Interviewer: The target is a MoaD/ThiS family protein from Chloroflexota: MKIEVNLVAAYKLIAQKGRLTLELPEKSSVHDVIKAVVKTAPALKSHWLEKDGSPSQQLHPFLNGDDVSTLSEGLNTCLETGDSLEFIPPLSGG

The starting antibody Fv is: VH: QVQLQESGPGLVKPSETLSLTCTVSGSSLSKYDFHWVRQPPGKGLEGLGVIYDDSSVRYNSALMSRVTISKDNSKSQVSLKMSSLTAADTAVYYCARSKSNYQLDVWGQGTTVTVSS VL: DIQMTQSPSSLSASLGDRVTISCSASQGINLYVNWYQQKPDGTVKLLIYYTDDLQSGVPSRFSGSGSGTDYTLTISSLQPEDIATYYCQQALSYPLTFGGGTKLEIK

Structure prediction before any mutation:
Amino acid sequence: MKIEVNLVAAYKLIAQKGRLTLELPEKSSVHDVIKAVVKTAPALKSHWLEKDGSPSQQLHPFLNGDDVSTLSEGLNTCLETGDSLEFIPPLSGG
Amino acid sequence: QVQLQESGPGLVKPSETLSLTCTVSGSSLSKYDFHWVRQPPGKGLEGLGVIYDDSSVRYNSALMSRVTISKDNSKSQVSLKMSSLTAADTAVYYCARSKSNYQLDVWGQGTTVTVSS
Amino acid sequence: DIQMTQSPSSLSASLGDRVTISCSASQGINLYVNWYQQKPDGTVKLLIYYTDDLQSGVPSRFSGSGSGTDYTLTISSLQPEDIATYYCQQALSYPLTFGGGTKLEIK
């Protein structure tokens, strides 16, 4: 399945890219997209992941405009083809 | 601890239907995906199909006309049925659990099925 | 379907050797490769997922690498308990497909 990822502000500068189209296995989660972005743009690793590989608690992705933290499955929310994830640094508001 | 245990007949005749059950303990069937994988004697691993957490299924296209995978959440069981058996279906049959991204992180012990007249 | 070609099919090495096993996909798989160990008794374990992520409880002598179509599993110092057959698996798209296996033996 294909997912659009938008990196905003500081994340765009760190990754040197603002928009990604990722091909992932079916039933991939938001957490899986975070890992895929870090493998594609390793400079984001220290900003997005803890030492144990878990996502940073300061990371707030938006799925089709909704804050993922408000969804019942959180980062484990499964994605569908055509979904869009936006990653906004804390100072851009949300 | 998550444990998977396959069960079923060890010997089946050609043209019959194989029926296997995977009993899952320590894991919810509604949170994970479950796979059937087989290994013919002296050969490699072959995926047969997957049943997802939402109960939708995908099958190996080479076998999809003969294979049915289902689950019973109340019994914590995943089932495989395979029709029209031949000697080529002789194998060890495994069930395995995956999270997203098809990481088969827990495997059953495997059960040997011999198809012989 | 994505085909996985694994080499060598068998390998004999001494204790303490560095062992490398290769896997090649028929198309790009975007780092979605997993590695499994099958012990002689038939027990199967996940070793590495997503190219280079080590599964919990797996010794650090196991590592993975690769990109595009070409991936490797490395054992940095071969131990007696590493006698097994190793399989790669692409995890990008169904059907899941496995390499043909590499049977590892100790000299």
């Amino acid at each position: 399945m294909k997912i659009e990822v938008n990196l905003v502000a500081a994340y765009k500068l760190i990754a040197q890219k603002g928009r990604l189209t990722l091909e992932l296995p079916e039933k991939s989660s938001v957490h899986d997209v975070i890992k895929a972005v870090v493998k594609t743009a390793p400079a984001l690793k220290s900003h997005w992941l803890e030492k144990d590989g878990s996502p940073s608690q300061q990371l707030h992705p938006f799925l089709n405009g909704d804050d993922v933290s408000t969804l019942s499955e959180g980062l484990n929310t499964c994605l569908e083809t055509g979904d869009s994830l936006e990653f906004i640094p804390p100072l851009s508001g949300g | 601890q998550v444990q998977l245990q396959e069960s079923g007949p060890g010997l089946v005749k050609p043209s019959e239907t194989l029926s296997l059950t995977c009993t899952v303990s320590g894991s919810s069937l509604s949170k994970y995906d479950f796979h059937w994988v087989r290994q013919p004697p002296g050969k490699g691993l072959e995926g047969l199909g997957v049943i997802y957490d939402d109960s939708s299924v995908r099958y190996n296209s080479a076998l999809m006309s003969r294979v049915t995978i289902s689950k019973d959440n109340s019994k914590s069981q995943v089932s495989l049925k395979m029709s029209s058996l031949t000697a080529a279906d002789t194998a060890v049959y495994y069930c395995a659990r995956s999270k997203s991204n098809y990481q088969l992180d827990v495997w059953g012990q495997g059960t040997t099925v011999t198809v012989s007249s | 379907d994505i085909q996985m070609t694994q080499s060598p099919s068998s390998l004999s090495a001494s204790l303490g050797d560095r062992v490398t096993i290769s896997c090649s996909a028929s198309q790009g798989i975007n780092l979605y490769v997993n590695w499994y160990q099958q012990k002689p008794d038939g027990t199967v374990k996940l070793l590495i997922y997503y190219t280079d992520d080590l599964q919990s409880g797996v010794p650090s002598r196991f590592s993975g690498s690769g990109s595009g179509t070409d991936y490797t599993l490395t054992i940095s110092s071969l131990q007696p308990e590493d006698i097994a057959t190793y399989y790669c698996q692409q995890a990008l798209s169904y059907p899941l497909t496995f390499g043909g296996g590499t049977k590892l033996e100790i000299k």

Designer: Every structure and binding outcome discussed here comes from computational prediction, and none is measured.

Interviewer: With each chain numbered sequentially, the first mutant is VH N101P + VL A91G + VL Y94L. VH Asn101 rests against target Pro25 and Asp32 and hydrogen-bonds to Ser28. VL Ala91 grazes target Pro25, and VL Tyr94 has no stable contact. What happens?

Designer: Predicted binding is about the same, so the starting design remains the incumbent. The proline keeps only the contact with target Pro25. Perhaps a stiffer loop offsets the lost hydrogen bond.

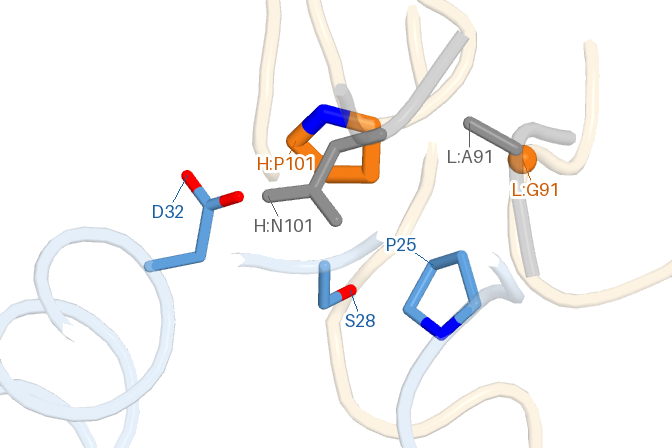
VH N101P + VL A91G near target Pro25, Ser28 and Asp32, with old side chains gray, new ones orange and target residues blue. Here and below, any dashes link polar atoms that lie close in one sampled model; the text counts only contacts that most of the models share.

Interviewer: What about VL N30Y + VL Y50T + VL D53G? Asn30 brushes target Glu23. Tyr50 lies against target Lys35, Ala36 and Lys39, with a backbone hydrogen bond to Lys39, and Asp53 forms a salt bridge with that same lysine.

Designer: The calculation strongly disfavors it, and no reliable binding pose emerges. Removing both a ring and a negative charge beside the target's lysines is a plausible cause.

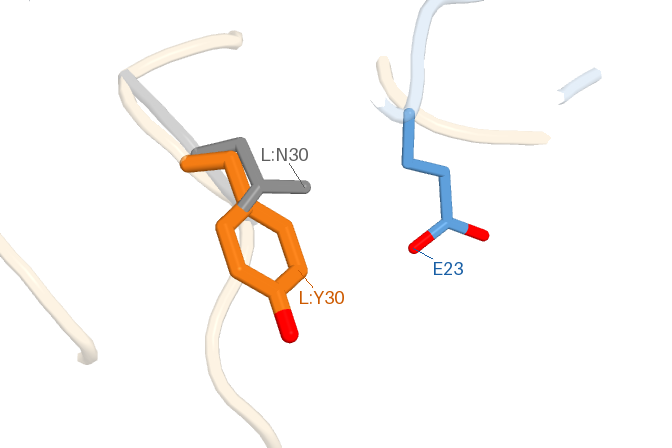
VL N30Y, overlaid on the incumbent's pose, near target Glu23.

Interviewer: In VH S56D + VL L31W, the serine only skims target Lys27, while the leucine sits against target Lys39. How does that fare?

Designer: It is predicted to strengthen binding and becomes the incumbent. VH Asp56 forms a salt bridge with target Lys27, and VL Trp31 covers target Lys39 and Thr40. The added charge pair and broader ring may outweigh some nearby losses: VL Tyr50 gives up target Ala36 and its hydrogen bond, and VL Asp53 its bridge to Lys39.

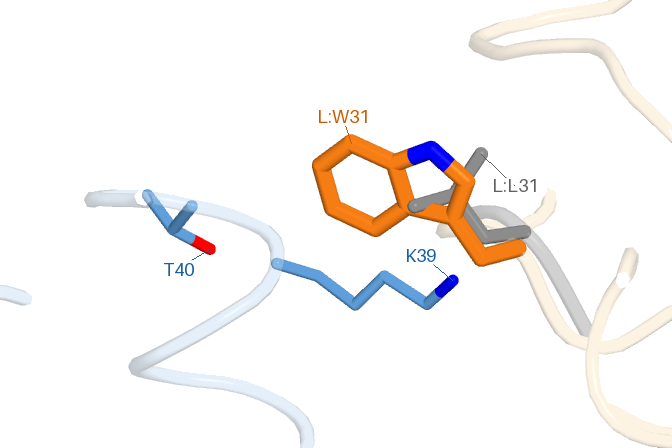
VL L31W beside target Lys39 and Thr40.

Interviewer: Take VH N101E + VL Y32L. The asparagine touches target Pro25 and hydrogen-bonds to Ser28, and the tyrosine, in CDR-L1, lies on target Leu24 and Pro25.

Designer: The modelled interaction gets much weaker, leaving no trustworthy pose. Leucine may be a poor substitute for a flat ring against proline, and the glutamate may be repelled by target Asp32.

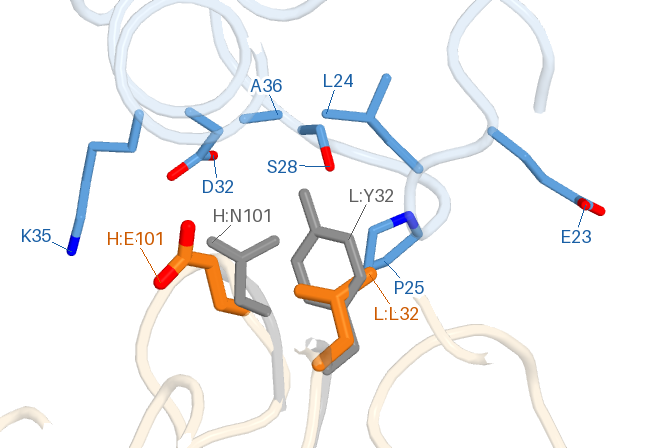
VH N101E + VL Y32L, overlaid on the incumbent's pose, near target Leu24, Pro25, Ser28 and Asp32.

Interviewer: And VL Y32V + VL Y50D + VL T51S? Tyr32 covers target Leu24 and Pro25, Tyr50 lies along target Lys35 and Lys39, and Thr51 just reaches Lys39.

Designer: That is predicted to be very harmful, and the Fv cannot be placed with confidence. Aspartate might seem a natural partner for lysines, but its charge probably cannot repay the loss of two aromatic surfaces.

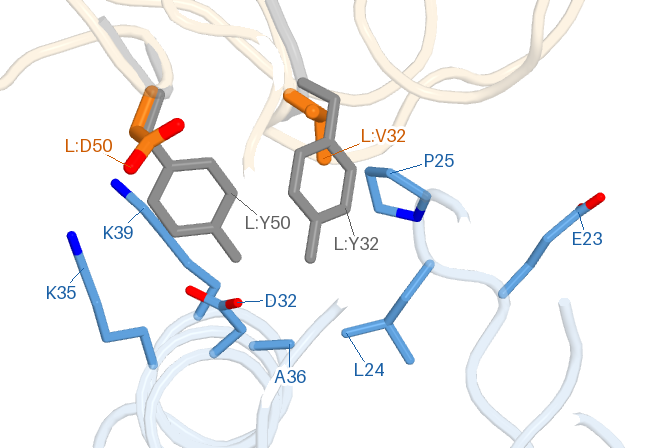
VL Y32V + VL Y50D, overlaid on the incumbent's pose, near target Leu24, Pro25, Lys35 and Lys39.

Interviewer: VH D54Y + VL Y50P changes an aspartate paired with target Lys27 and the tyrosine against target Lys35 and Lys39. What is the prediction?

Designer: Binding is predicted to weaken greatly, with no dependable pose. The mutant removes a charge partner and a ring, and proline may also distort CDR-L2. Either substitution could be responsible.

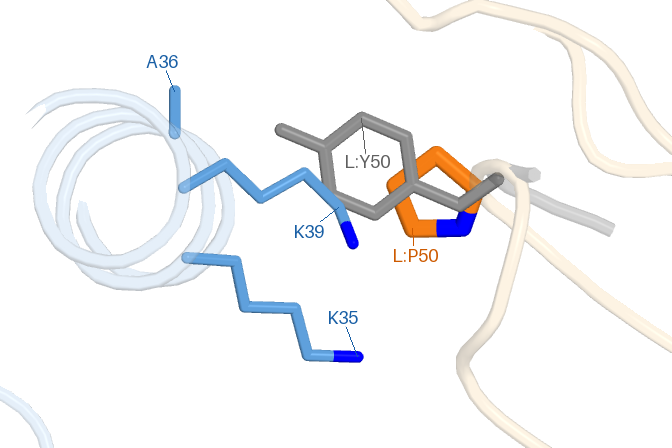
VL Y50P near target Lys35, Ala36 and Lys39.

Interviewer: Next is VH D56S + VL Y32S. The aspartate bridges to target Lys27, and the tyrosine rests on target Leu24 and Pro25.

Designer: The calculation disfavors it. VH Ser56 makes no lasting contact, and VL Ser32 hardly reaches target Pro25. Target Lys27 switches from VH Asp54 to VH Asp33 and Asp53, while VL Tyr50 regains target Ala36. VH Tyr102 also leaves Pro25, so uncovering that target proline may cost more than the new contacts return.

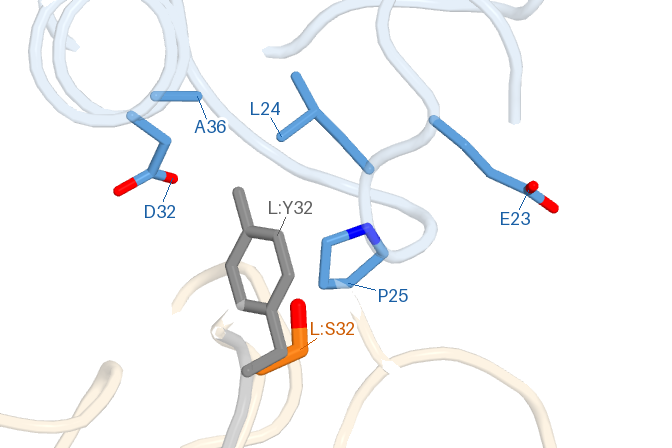
VL Y32S near target Glu23, Leu24 and Pro25.

Interviewer: What does VL Y50E + VL T51S do? Tyr50 lies against target Lys35 and Lys39, and Thr51 grazes the latter.

Designer: It is predicted to weaken binding. VL Glu50 does form a salt bridge with target Lys35 and a backbone hydrogen bond with Lys39, but VL Asp53 loses the bridge it has to Lys35 in the incumbent, and VL Ser51 makes no stable contact. One charge pair seems merely to replace another, while the ring's packing along the lysines is lost.

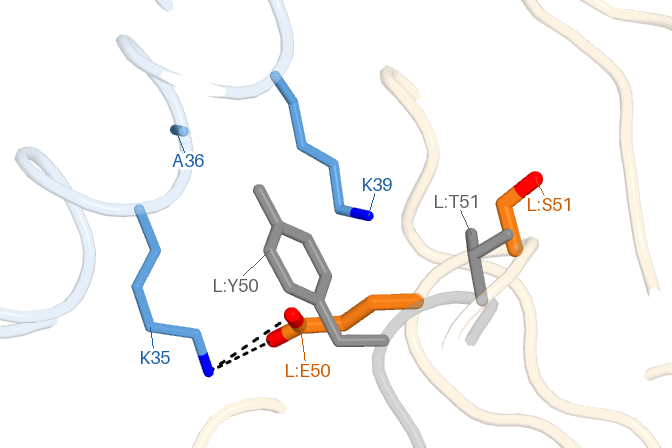
VL Y50E + VL T51S near target Lys35, Ala36 and Lys39.

Interviewer: Consider VH N101P + VL A91G + VL S93K. The asparagine contacts target Pro25 and Ser28, the alanine brushes Pro25, and the serine, in CDR-L3, has no steady partner.

Designer: The modelled interaction gets stronger, making this the incumbent. VL Lys93 forms a salt bridge with target Glu23. VH Pro101 rests on target Pro25, VL Gly91 still grazes it, and VH Ser100 gains a hydrogen bond to the backbone of target Lys27. The proline and glycine appeared earlier in a neutral mutant, which points toward the lysine, although the different backgrounds prevent a clean attribution.

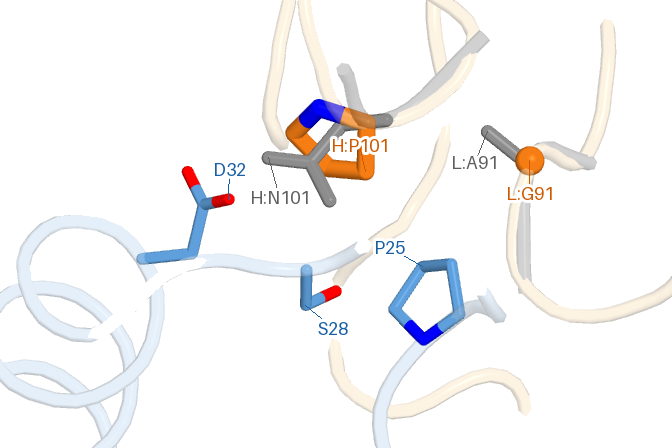
VH N101P + VL A91G near target Pro25, Ser28 and Asp32.

Interviewer: How about VL Q55H + VL Y94L? Neither original residue consistently touches the target.

Designer: The pair is predicted to be harmless but brings no gain, so the incumbent stays. The new side chains make no stable contact either, which probably explains the tolerance.

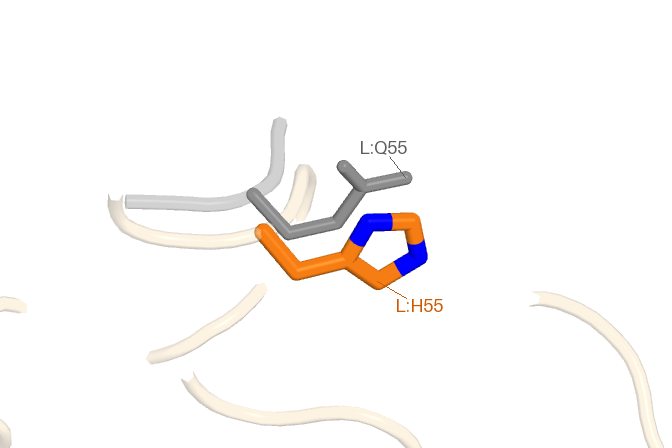
VL Q55H, with no target residue close enough to draw.

Interviewer: Then comes VH Y52E + VL N30I + VL Y32K. VH Tyr52 lies against target Lys27, VL Asn30 now hydrogen-bonds to the backbone of target Glu23, and VL Tyr32 covers target Leu24 and Pro25.

Designer: This is heavily disfavored by the calculation, which finds no convincing pose. Isoleucine has no side-chain group for that hydrogen bond, lysine would bring charge to a nonpolar patch, and two rings disappear. All of these may contribute.

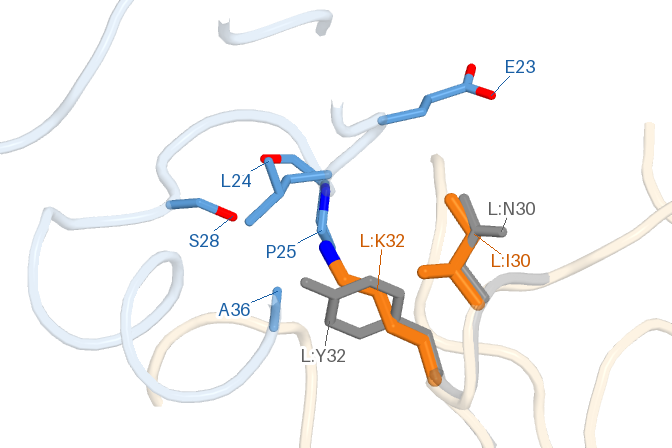
VL Y32K + VL N30I, overlaid on the incumbent's pose, near target Glu23, Leu24 and Pro25.

Interviewer: VH Y32D + VH D53K alters CDR-H1 and CDR-H2 at positions with no steady target contact. What follows?

Designer: It is predicted to be helpful and becomes the incumbent. Neither new residue engages the target, and VH Ser100 loses its hydrogen bond to target Lys27, so the contacts do not explain the gain.

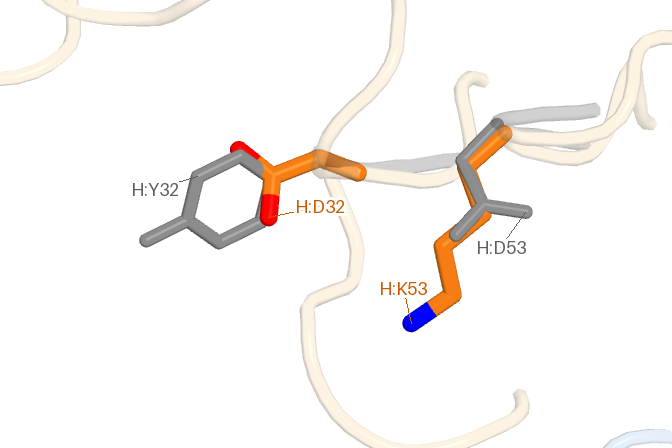
VH D53K + VH Y32D, with no target residue close enough to draw.

Interviewer: What of VH P101F + VH Y102F + VL D52E? Both CDR-H3 residues sit on target Pro25, and the aspartate pairs with target Lys39.

Designer: The modelled interaction gets weaker. VH Phe102 and VL Glu52 preserve the old contacts, but VH Phe101 turns to target Asp32 and Lys35. VH Tyr52 and Arg58 gain contacts with target Glu26, while VL Asn30 loses its bond to target Glu23 and VL Asp53 its bridge to Lys35. The bulkier loop may shift the Fv at the expense of VL.

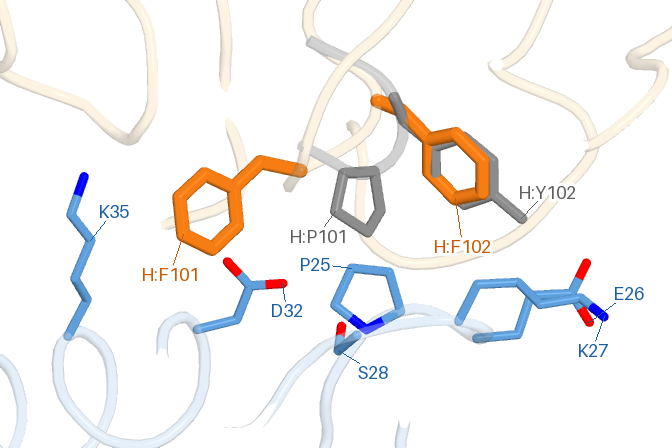
VH P101F + VH Y102F near target Pro25, Glu26, Asp32 and Lys35.

Interviewer: In VH Y102I + VL Y49W, the first tyrosine rests on target Pro25, and the second, a framework residue, skims target Lys35. How does it compare?

Designer: Predicted binding is essentially unchanged, and the incumbent is kept. VL Trp49 settles against target Lys35, and VH Tyr52 and Arg58 gain contacts with target Glu26. However, VH Ile102 only brushes target Pro25 and VH Pro101 loses its packing there, so gains and losses may cancel.

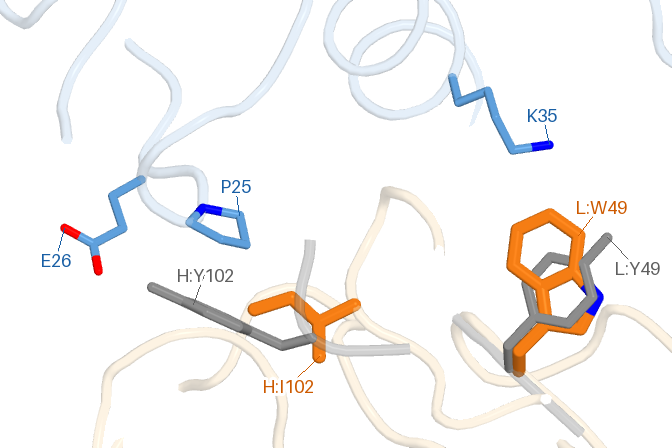
VH Y102I + VL Y49W near target Pro25, Glu26 and Lys35.

Interviewer: And VH Y52S + VL Y32T? The VH ring lies along target Lys27, and the VL ring on target Leu24 and Pro25.

Designer: It is predicted to weaken binding sharply. VH Ser52 hydrogen-bonds to target Lys27, while VL Thr32 keeps target Pro25, joined by VL Leu92, but loses Leu24. Small polar side chains apparently cannot replace the broad surfaces of the rings.

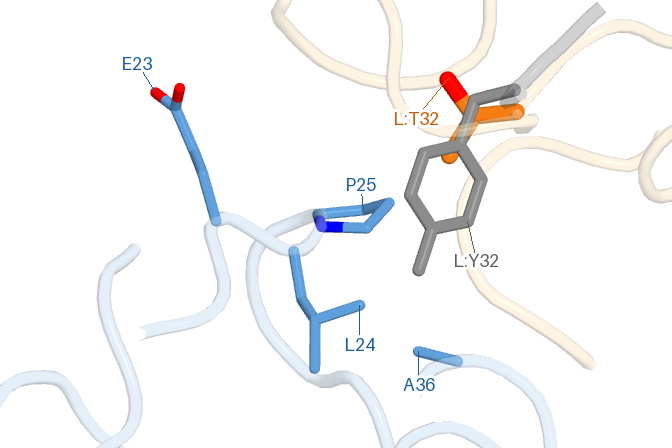
VL Y32T near target Glu23, Leu24, Pro25 and Ala36.

Interviewer: VH D56N + VL T51L changes the aspartate bridging to target Lys27 and the threonine grazing target Lys39. What happens there?

Designer: That is predicted to be harmful. VH Asn56 scarcely reaches target Lys27, and VL Leu51 remains marginal at target Lys39, though VL Trp31 regains target Thr40. Asparagine is close to aspartate in shape, so the missing charge is the likely cause, but the leucine cannot be excluded.

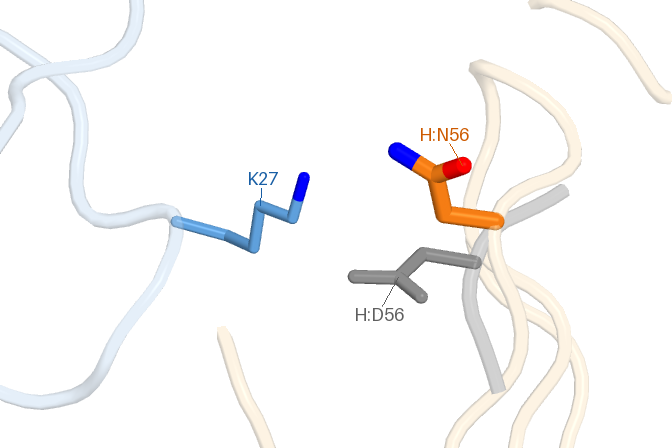
VH D56N beside target Lys27.

Interviewer: Which design comes out best overall?

Designer: The one carrying VH Y32D + VH D53K + VH S56D + VH N101P + VL L31W + VL A91G + VL S93K. It has a confidently modelled interface and is predicted to bind far better than the start.

Its sequence is: VH: QVQLQESGPGLVKPSETLSLTCTVSGSSLSKDDFHWVRQPPGKGLEGLGVIYKDSDVRYNSALMSRVTISKDNSKSQVSLKMSSLTAADTAVYYCARSKSPYQLDVWGQGTTVTVSS VL: DIQMTQSPSSLSASLGDRVTISCSASQGINWYVNWYQQKPDGTVKLLIYYTDDLQSGVPSRFSGSGSGTDYTLTISSLQPEDIATYYCQQGLKYPLTFGGGTKLEIK

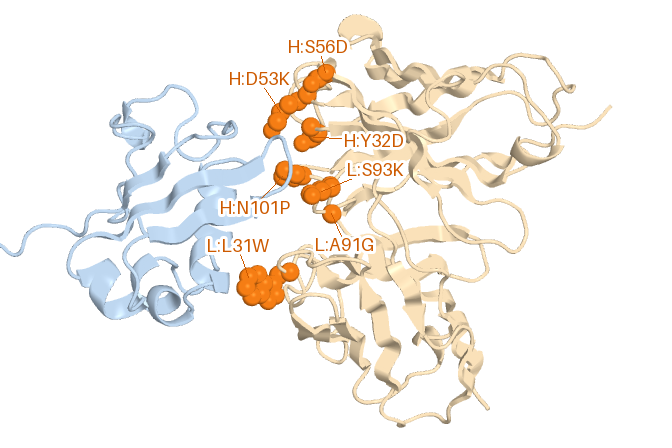
The whole final complex, with the target pale blue, the binder pale orange and side chains that differ from the start as orange spheres.

Interviewer: So what does this target want from a binder?

Designer: The predictions favor a nonpolar center surrounded by complementary charges. Target Leu24 and Pro25 take the ring of VL Tyr32, supported by VL Leu92, VH Pro101 and VH Tyr102.

The target's lysines are best met by rings and acids together, presumably because lysine has both a hydrocarbon stem and a charged tip. VH Tyr52, Asp54 and Asp56 serve target Lys27, while VL Trp31, Tyr50, Asp52 and Asp53 serve target Lys35 and Lys39. The target's glutamates take bases, VH Arg58 for Glu26 and VL Lys93 for Glu23, whose backbone also bonds to VL Asn30.

The substitutions come in groups, so individual roles remain inferences. Still, every mutant that replaces VL Tyr32, VL Tyr50 or VH Tyr52, or removes the charge at VH Asp54 or Asp56, is disfavored. The predictions favor keeping those rings and acids, adding charge pairs at the rim, and avoiding the trade of a well-packed ring for a salt bridge.